Mutations at the interface of a minibinder with a bacterial DUF190 domain-containing protein

The starting design was a 73-residue minibinder that lay with three strands and a loop against its target, a bacterial DUF190 domain-containing protein. All structures and changes in binding described here were computed, not measured.

Target sequence: MQGFQLTFYTQQDRKHRHTPLGEWLVHAAIQLGISGATLTVAAEGFGRGRKLHFAHFFDLTDQPVQVTMAVSEQQAERLFELLKVEGVKVFYVKMPIEFGVTGAS

Starting design: GIYVRIVKEGPNSYFAIVRRDDEDIPSFLDVTKVTKLSDDILRVETKKGKTITVRKEGDDYVVISADPDAFEN

This is the structural model for those sequences.
Amino acid sequence: MQGFQLTFYTQQDRKHRHTPLGEWLVHAAIQLGISGATLTVAAEGFGRGRKLHFAHFFDLTDQPVQVTMAVSEQQAERLFELLKVEGVKVFYVKMPIEFGVTGAS
Amino acid sequence: GIYVRIVKEGPNSYFAIVRRDDEDIPSFLDVTKVTKLSDDILRVETKKGKTITVRKEGDDYVVISADPDAFEN
């Protein structure tokens, strides 16, 4: 199957409406019939100009979060339209991929 | 209320983003036809052959009537 890998990069303490944005993205994927999404919480990370400090271990609500999914072209279009309608501005990477389930003939 | 945003995907192909008050996560609905009934009222026909009637309210449309189970894909 041809489609895209989408990876969204956010923070654990960032919310959309009343829901952490990473969780919201996973739930939006479910509503779109996307077969799977993985939420990953990094123990450590940084952005441009930011230093790593021991204080990261005391502020667990500011940890980097990634949400990764494999989607069809239609699912990607619908997801980005949803993000537009909801006013969600989030960094993403979109990469053309082939994906599927092993053992299918 | 129930609010919809209708998006065209191609010839005779649409989808609706369906948002309900007090829900954080919207849902999606496949739409096959949109008919303008008046300046502010549209008839929306779903892929499952159901009908939803909506009235314009700002940038969105509010659902004013719907067939039973119209929001199921």
């Amino acid at each position: 199957m041809q489609g895209f890998q989408l990876t969204f990069y956010t923070q654990q303490d960032r919310k959309h409406r009343h829901t952490p944005l990473g969780e919201w993205l996973v739930h939006a994927a479910i509503q779109l019939g996307i077969s799977g999404a993985t939420l990953t919480v990094a123990a450590e990370g940084f952005g441009r100009g930011r230093k790593l400090h021991f204080a990261h271990f005391f502020d667990l609500t500011d940890q980097p979060v990634q949400v990764t999914m494999a989607v069809s072209e239609q699912q990607a279009e619908r997801l980005f339209e949803l993000l537009k309608v909801e006013g969600v501005k989030v960094f993403y990477v979109k990469m053309p991929i082939e994906f599927g389930v092993t053992g299918a003939s | 209320g129930i609010y919809v945003r209708i998006v065209k995907e191609g010839p005779n192909s649409y989808f609706a983003i369906v948002r309900r008050d007090d829900e954080d996560i919207p849902s999606f609905l496949d739409v096959t036809k949109v008919t303008k009934l008046s300046d502010d009222i549209l008839r929306v026909e779903t892929k499952k052959g159901k009908t939803i009637t909506v009235r314009k309210e700002g940038d969105d449309y509010v659902v004013i009537s719907a067939d039973p189970d119209a929001f199921e894909n």

The binder's strands covered a helical surface. R5 rested on target V85, V7 on target E81, F15 on target R78 and E81, and I17 on target E81, L82 and V85. F28 lay against target Q31, L32 and L82. Binder E9 and D30 both formed salt bridges with target R78, and E9 also hydrogen-bonded to target Q74.

In the binder's loop, I25 touched target H27, and P26 sat against target W24 and L82. Binder D24 leaned on R17 and H18 in a target loop, hydrogen-bonding to target H18 and T19 and, through its own backbone, to target W24. Binder R19 stood near the like charge of target R17.

(1) R5W, in the binder's first strand, was predicted to underperform the running best, which was still the starting design. The tryptophan kept the contact with target V85 and added a hydrogen bond to target E81. That bond was evidently not enough, perhaps because the bulky indole fitted the site poorly.

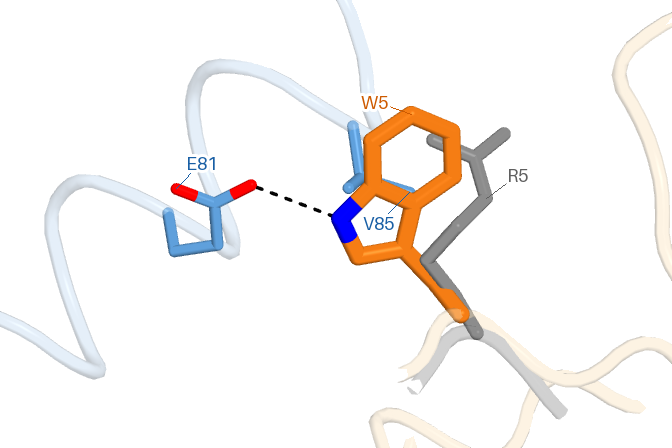
R5W beside target E81 and V85, with the old side chain in gray, the new one in orange and target residues in blue. The close-ups each come from a single predicted structure, whose polar contacts are dashed; the text goes by what most predictions agree on, which may be fewer bonds.

(2) With E9N+F15S+P26F+D30Y, predicted binding weakened greatly relative to the running best, and the binder could not be placed reliably. The design removed both acidic partners of target R78 and the ring that lay against it, while putting a large side chain where proline had met target W24 and L82. Any of these changes could have contributed.

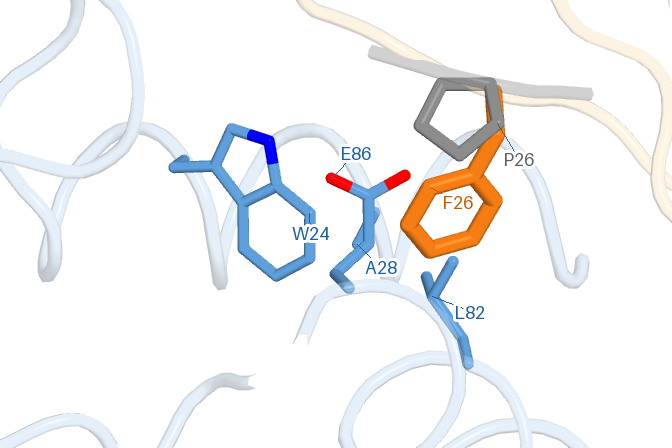
P26F, overlaid on the earlier design's pose, with target W24, A28, L82 and E86.

(3) F15H, in the second strand, sent computed binding down. Phenylalanine had touched target R78 and E81, whereas histidine reached only R78. A smaller, more polar ring probably made a poorer cover for the long arginine side chain.

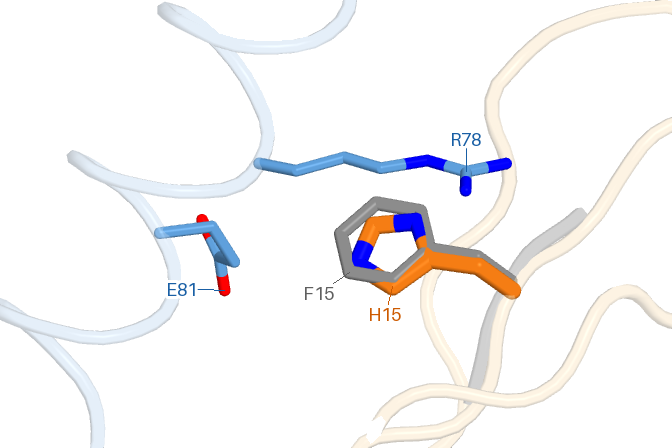
F15H with target R78 and E81.

(4) E9D+I25P+F28S+D30F was predicted to fall far short of the running best, and no dependable binding mode emerged. Serine could hardly fill the space that binder F28 had occupied against target Q31, L32 and L82, and proline would constrain the loop beside target H27. Of the acids paired with target R78, one was shortened and the other removed, so both packing and charge pairing may have suffered.

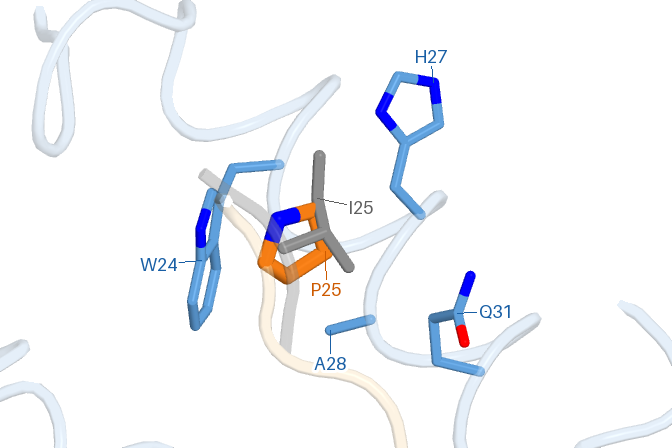
I25P with target W24, H27, A28 and Q31.

(5) With I17W, in the second strand, modelled binding weakened relative to the running best. The tryptophan kept target L82 but exchanged E81 and V85 for Q31 and L32, where binder F28 already sat. F28 lost target L82, which suggested crowding between the rings. Its new backbone hydrogen bond to target Q31, and a new contact between binder I25 and target W24, did not compensate.

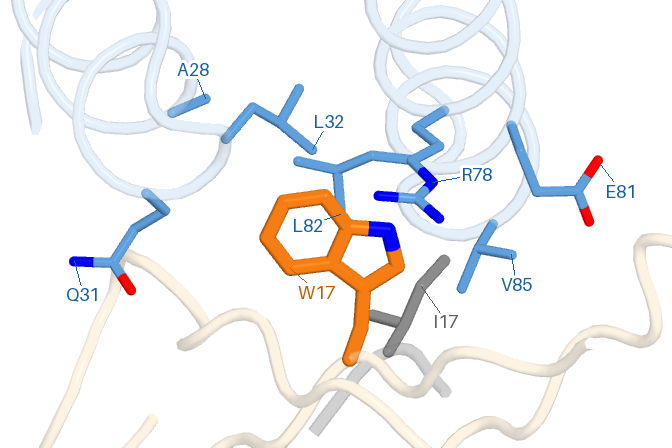
I17W among target residues including Q31, L32, E81, L82 and V85.

(6) For R19N+D24H+I25H+F28D, expected binding went down sharply, and the binder's position became uncertain. The design replaced the aspartate bonded to target H18 and T19 and the isoleucine on target H27, and it put a charge where phenylalanine had met target L32 and L82. These changes plausibly outweighed any relief from removing the positive charge near target R17.

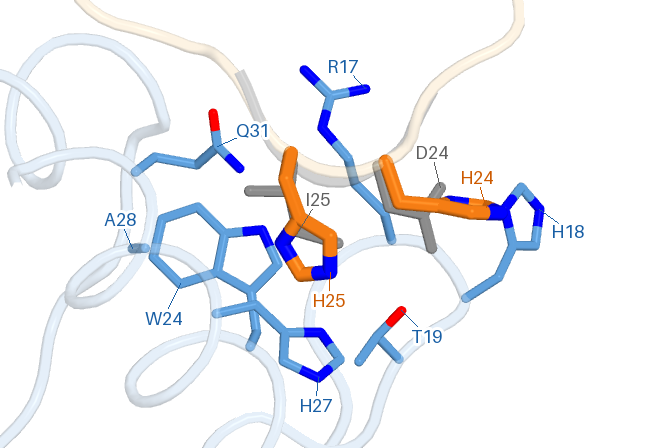
D24H and I25H, overlaid on the earlier design's pose, near target R17, H18, T19, W24 and H27.

(7) I17R+R19P+D24A+D30E underperformed the running best by a wide predicted margin and gave no trustworthy model of the complex. Alanine could not reproduce the side-chain hydrogen bonds of binder D24, arginine brought charge to a position facing target L82 and V85, and proline may have disrupted the second strand. The effect of lengthening the acid beside target R78 could not be separated from the rest.

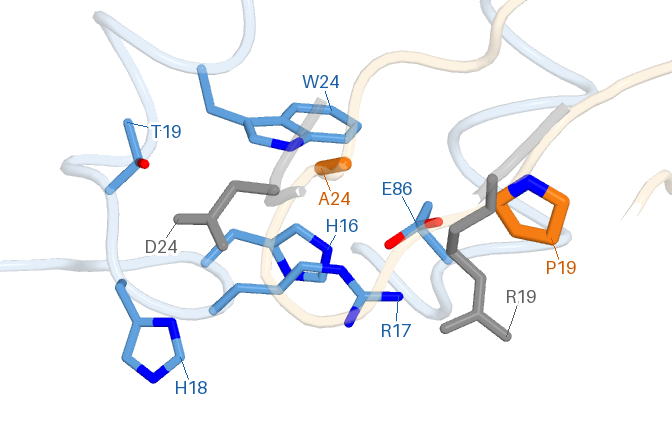
D24A and R19P, overlaid on the earlier design's pose, with target H16, R17, H18, T19, W24 and E86.

(8) D30R, in the third strand, weakened predicted binding relative to the running best. The salt bridge to target R78 gave way to a close approach of positive charges. This exchange of attraction for repulsion was the likeliest cause.

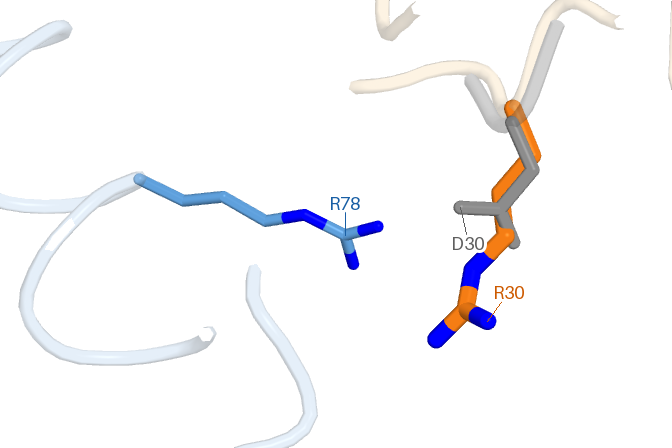
D30R beside target R78.

(9) With F15Y, computed binding went up, and the design became the running best. Tyrosine stayed against target R78, and binder E9 gained a packing contact with target Q74. Like histidine, tyrosine gave up target E81, so that loss alone could not explain the result for F15H. The position seemed to favor a six-membered ring, with the hydroxyl perhaps suiting the polar surroundings.

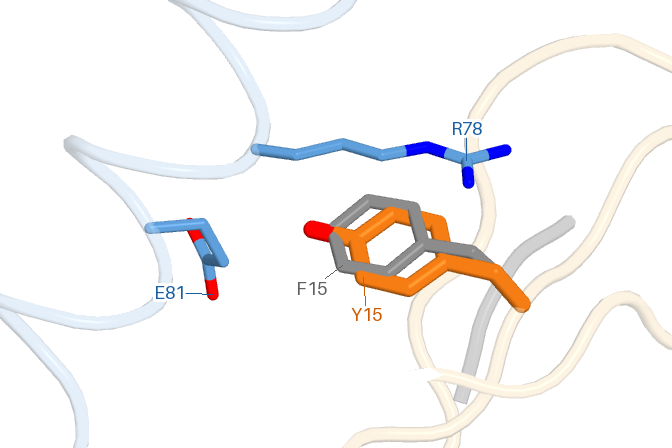
F15Y with target R78 and E81.

(10) R5H, added to F15Y, was predicted to outperform the running best and was carried forward. Histidine retained target V85 and both touched and hydrogen-bonded to target E81. Elsewhere, binder R19 met target V85, I25 met target W24, and P26 met target E86. Since tryptophan had also bonded to E81, the advantage may have come from a compact ring that let neighbouring residues settle closer.

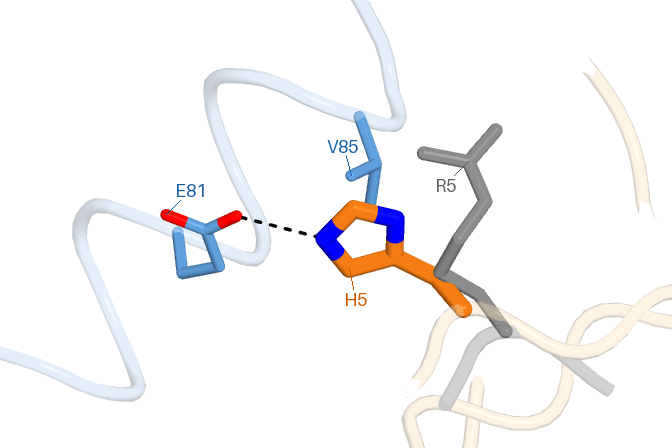
R5H with target E81 and V85.

(11) With I2V+H5R+I25P+P26T, modelled binding weakened greatly relative to the running best. Binder position 2 had no lasting contact with either side chain, while the restored arginine lost target E81. P25 touched target Q31 in place of W24 and H27, and T26 kept target L82 but lost W24 and E86. Although the backbone of binder R20 gained a hydrogen bond to target R17, D24 lost its packing against target H18 and its bonds to the backbone of H18 and T19. The loop mutations may therefore have unsettled the adjacent aspartate.

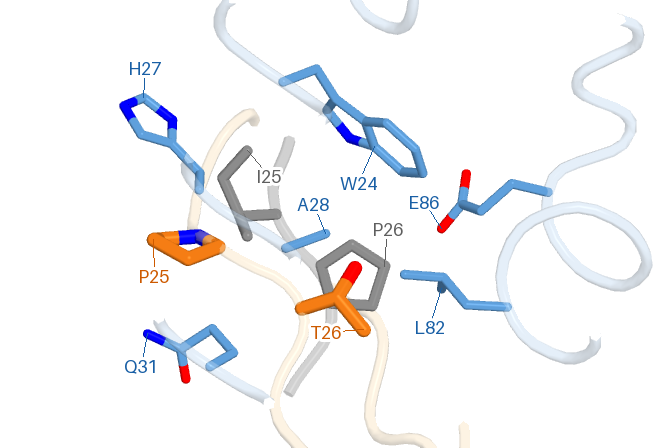
P26T and I25P with target W24, H27, A28, Q31, L82 and E86.

(12) E23S+T46A+E57D+S65E sent predicted binding up, and all four mutations joined the running best. In the binder's loop, E23 had only grazed target R17, whereas S23 hydrogen-bonded to it through the backbone. The same arginine gained a hydrogen bond from the backbone of binder R20 and a salt bridge with D24, and I25 reached target Q31. Packing was lost between H5 and target E81, P26 and target E86, and F28 and target R78. The small serine may have let the loop engage R17 more closely. The other mutations, in the fourth to sixth strands, made no stable target contact, but a contribution from them could not be excluded.

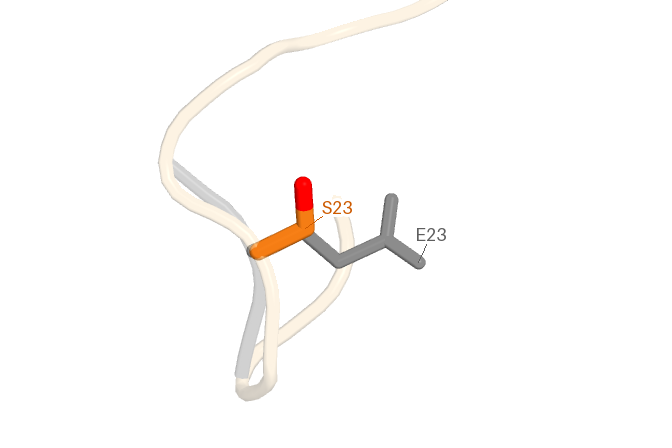
E23S, with no target residue near enough to be drawn.

(13) H5R+E9N+P26I+D30S was predicted to underperform the running best severely, with no reliable placement on the target. As in design 2, target R78 lost both acidic partners, and the proline against target W24 and L82 was replaced. The histidine bonded to target E81 was also gone. Relieving the like-charge approach of binder E9 to target E77 apparently could not offset these losses.

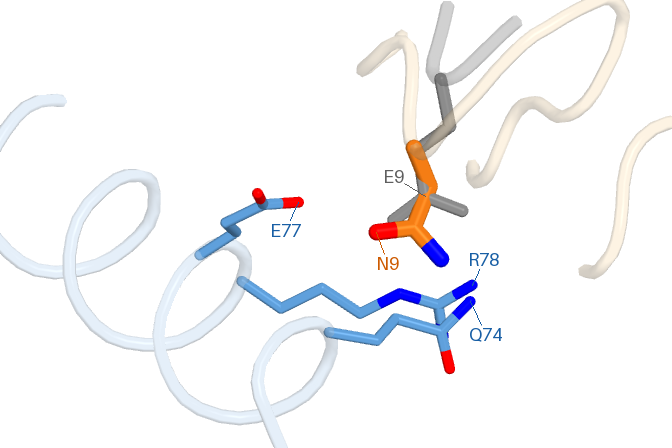
E9N, overlaid on the earlier design's pose, with target Q74, E77 and R78.

(14) V7H, in the first strand, weakened expected binding relative to the running best. Histidine kept valine's contact with target E81 and added a hydrogen bond to it, while binder E9 gained packing against target Q74. However, target R17 lost its backbone bonds from binder R20 and S23 and its salt bridge with D24. The larger side chain may have shifted the binder at the loop's expense.

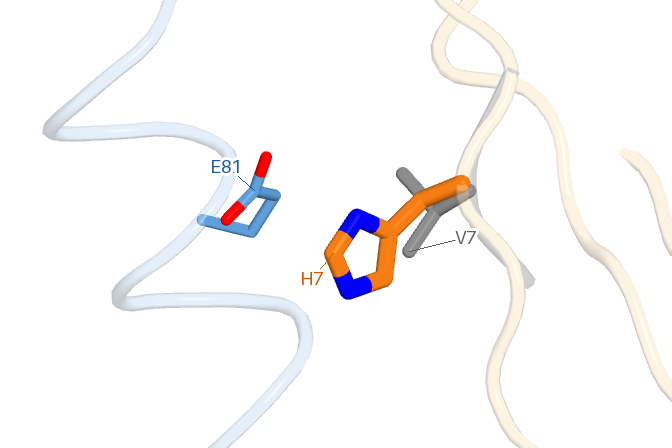
V7H beside target E81.

(15) With R19M, in the second strand, computed binding went down steeply, and the complex could no longer be modelled with confidence. The arginine had rested against target V85, a role that methionine might seem able to fill, so the contacts did not explain a loss of this size.

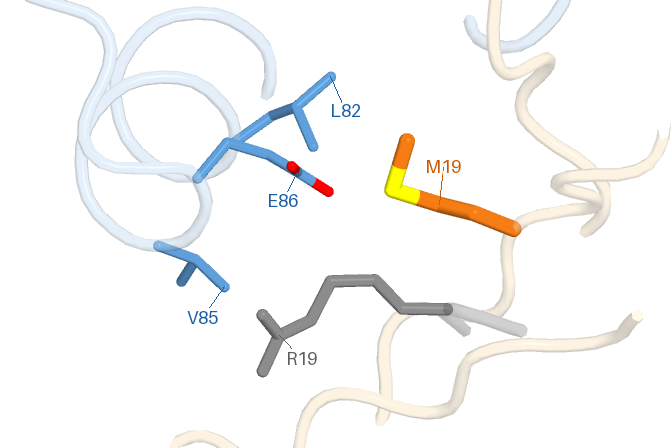
R19M, overlaid on the earlier design's pose, with target L82, V85 and E86.

(16) Y15G+R20E+F28Y+D30A was predicted to trail the running best by far and left the binding mode unresolved. Target R78 was deprived of its aromatic cover and an acidic partner, and a hydroxyl was added to the ring facing target L32 and L82. The charge was also reversed at binder position 20, whose backbone had bonded to target R17. No single mutation could be held responsible.

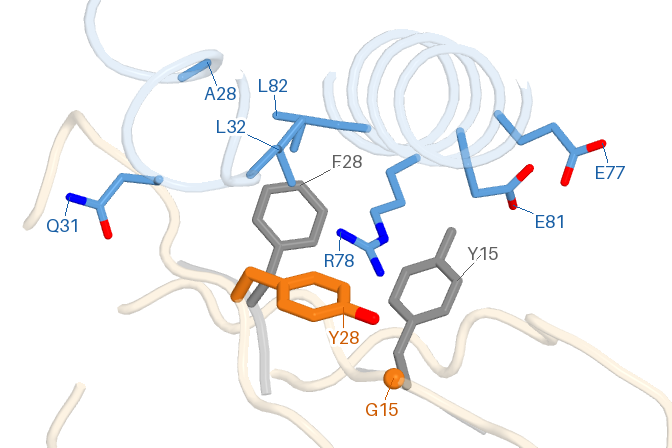
F28Y and Y15G among target residues including Q31, L32, R78, E81 and L82.

The best design overall was design 12, which carried R5H+F15Y+E23S+T46A+E57D+S65E. It was predicted to bind far better than the starting design, and its interface was modelled with confidence.

Final design: GIYVHIVKEGPNSYYAIVRRDDSDIPSFLDVTKVTKLSDDILRVEAKKGKTITVRKDGDDYVVIEADPDAFEN

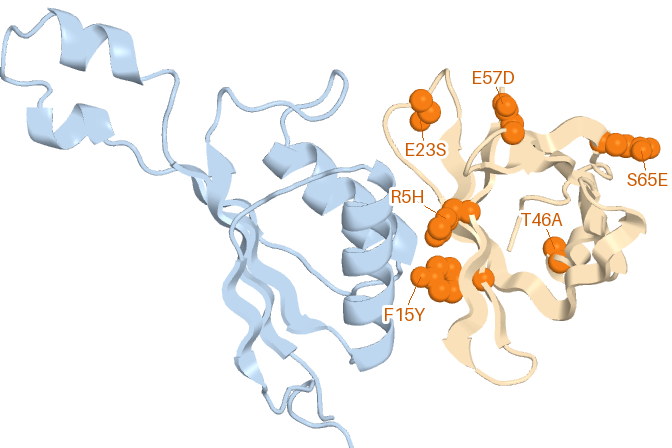
The whole final complex, with the target in pale blue, the binder in pale orange and side chains that differ from the start as orange spheres.

Taken together, the predictions favored a binder that surrounded target R78 with acids at positions 9 and 30 and a tyrosine at 15. Along target E81, L82 and V85, they favored histidine at binder position 5, modest aliphatic side chains at 7 and 17, and, for reasons that remained unclear, arginine at 19. Binder I25, P26 and F28 supplied nonpolar packing across target W24, H27, Q31, L32 and L82, while D24, helped by the backbones of R20 and S23, held the target loop from R17 to T19. The preferences at binder positions 9, 20, 23 to 26 and 28 were less certain, because these were mutated only in combination.

The predictions disfavored tryptophan at binder positions 5 and 17, histidine at 7 and 15, methionine at 19 and a positive charge at 30, along with combinations that stripped target R78 of its partners or replaced binder residues 24 to 26. An added hydrogen bond was not sufficient on its own, and the favored designs gained contacts while keeping their hold on both the target's helices and its loop.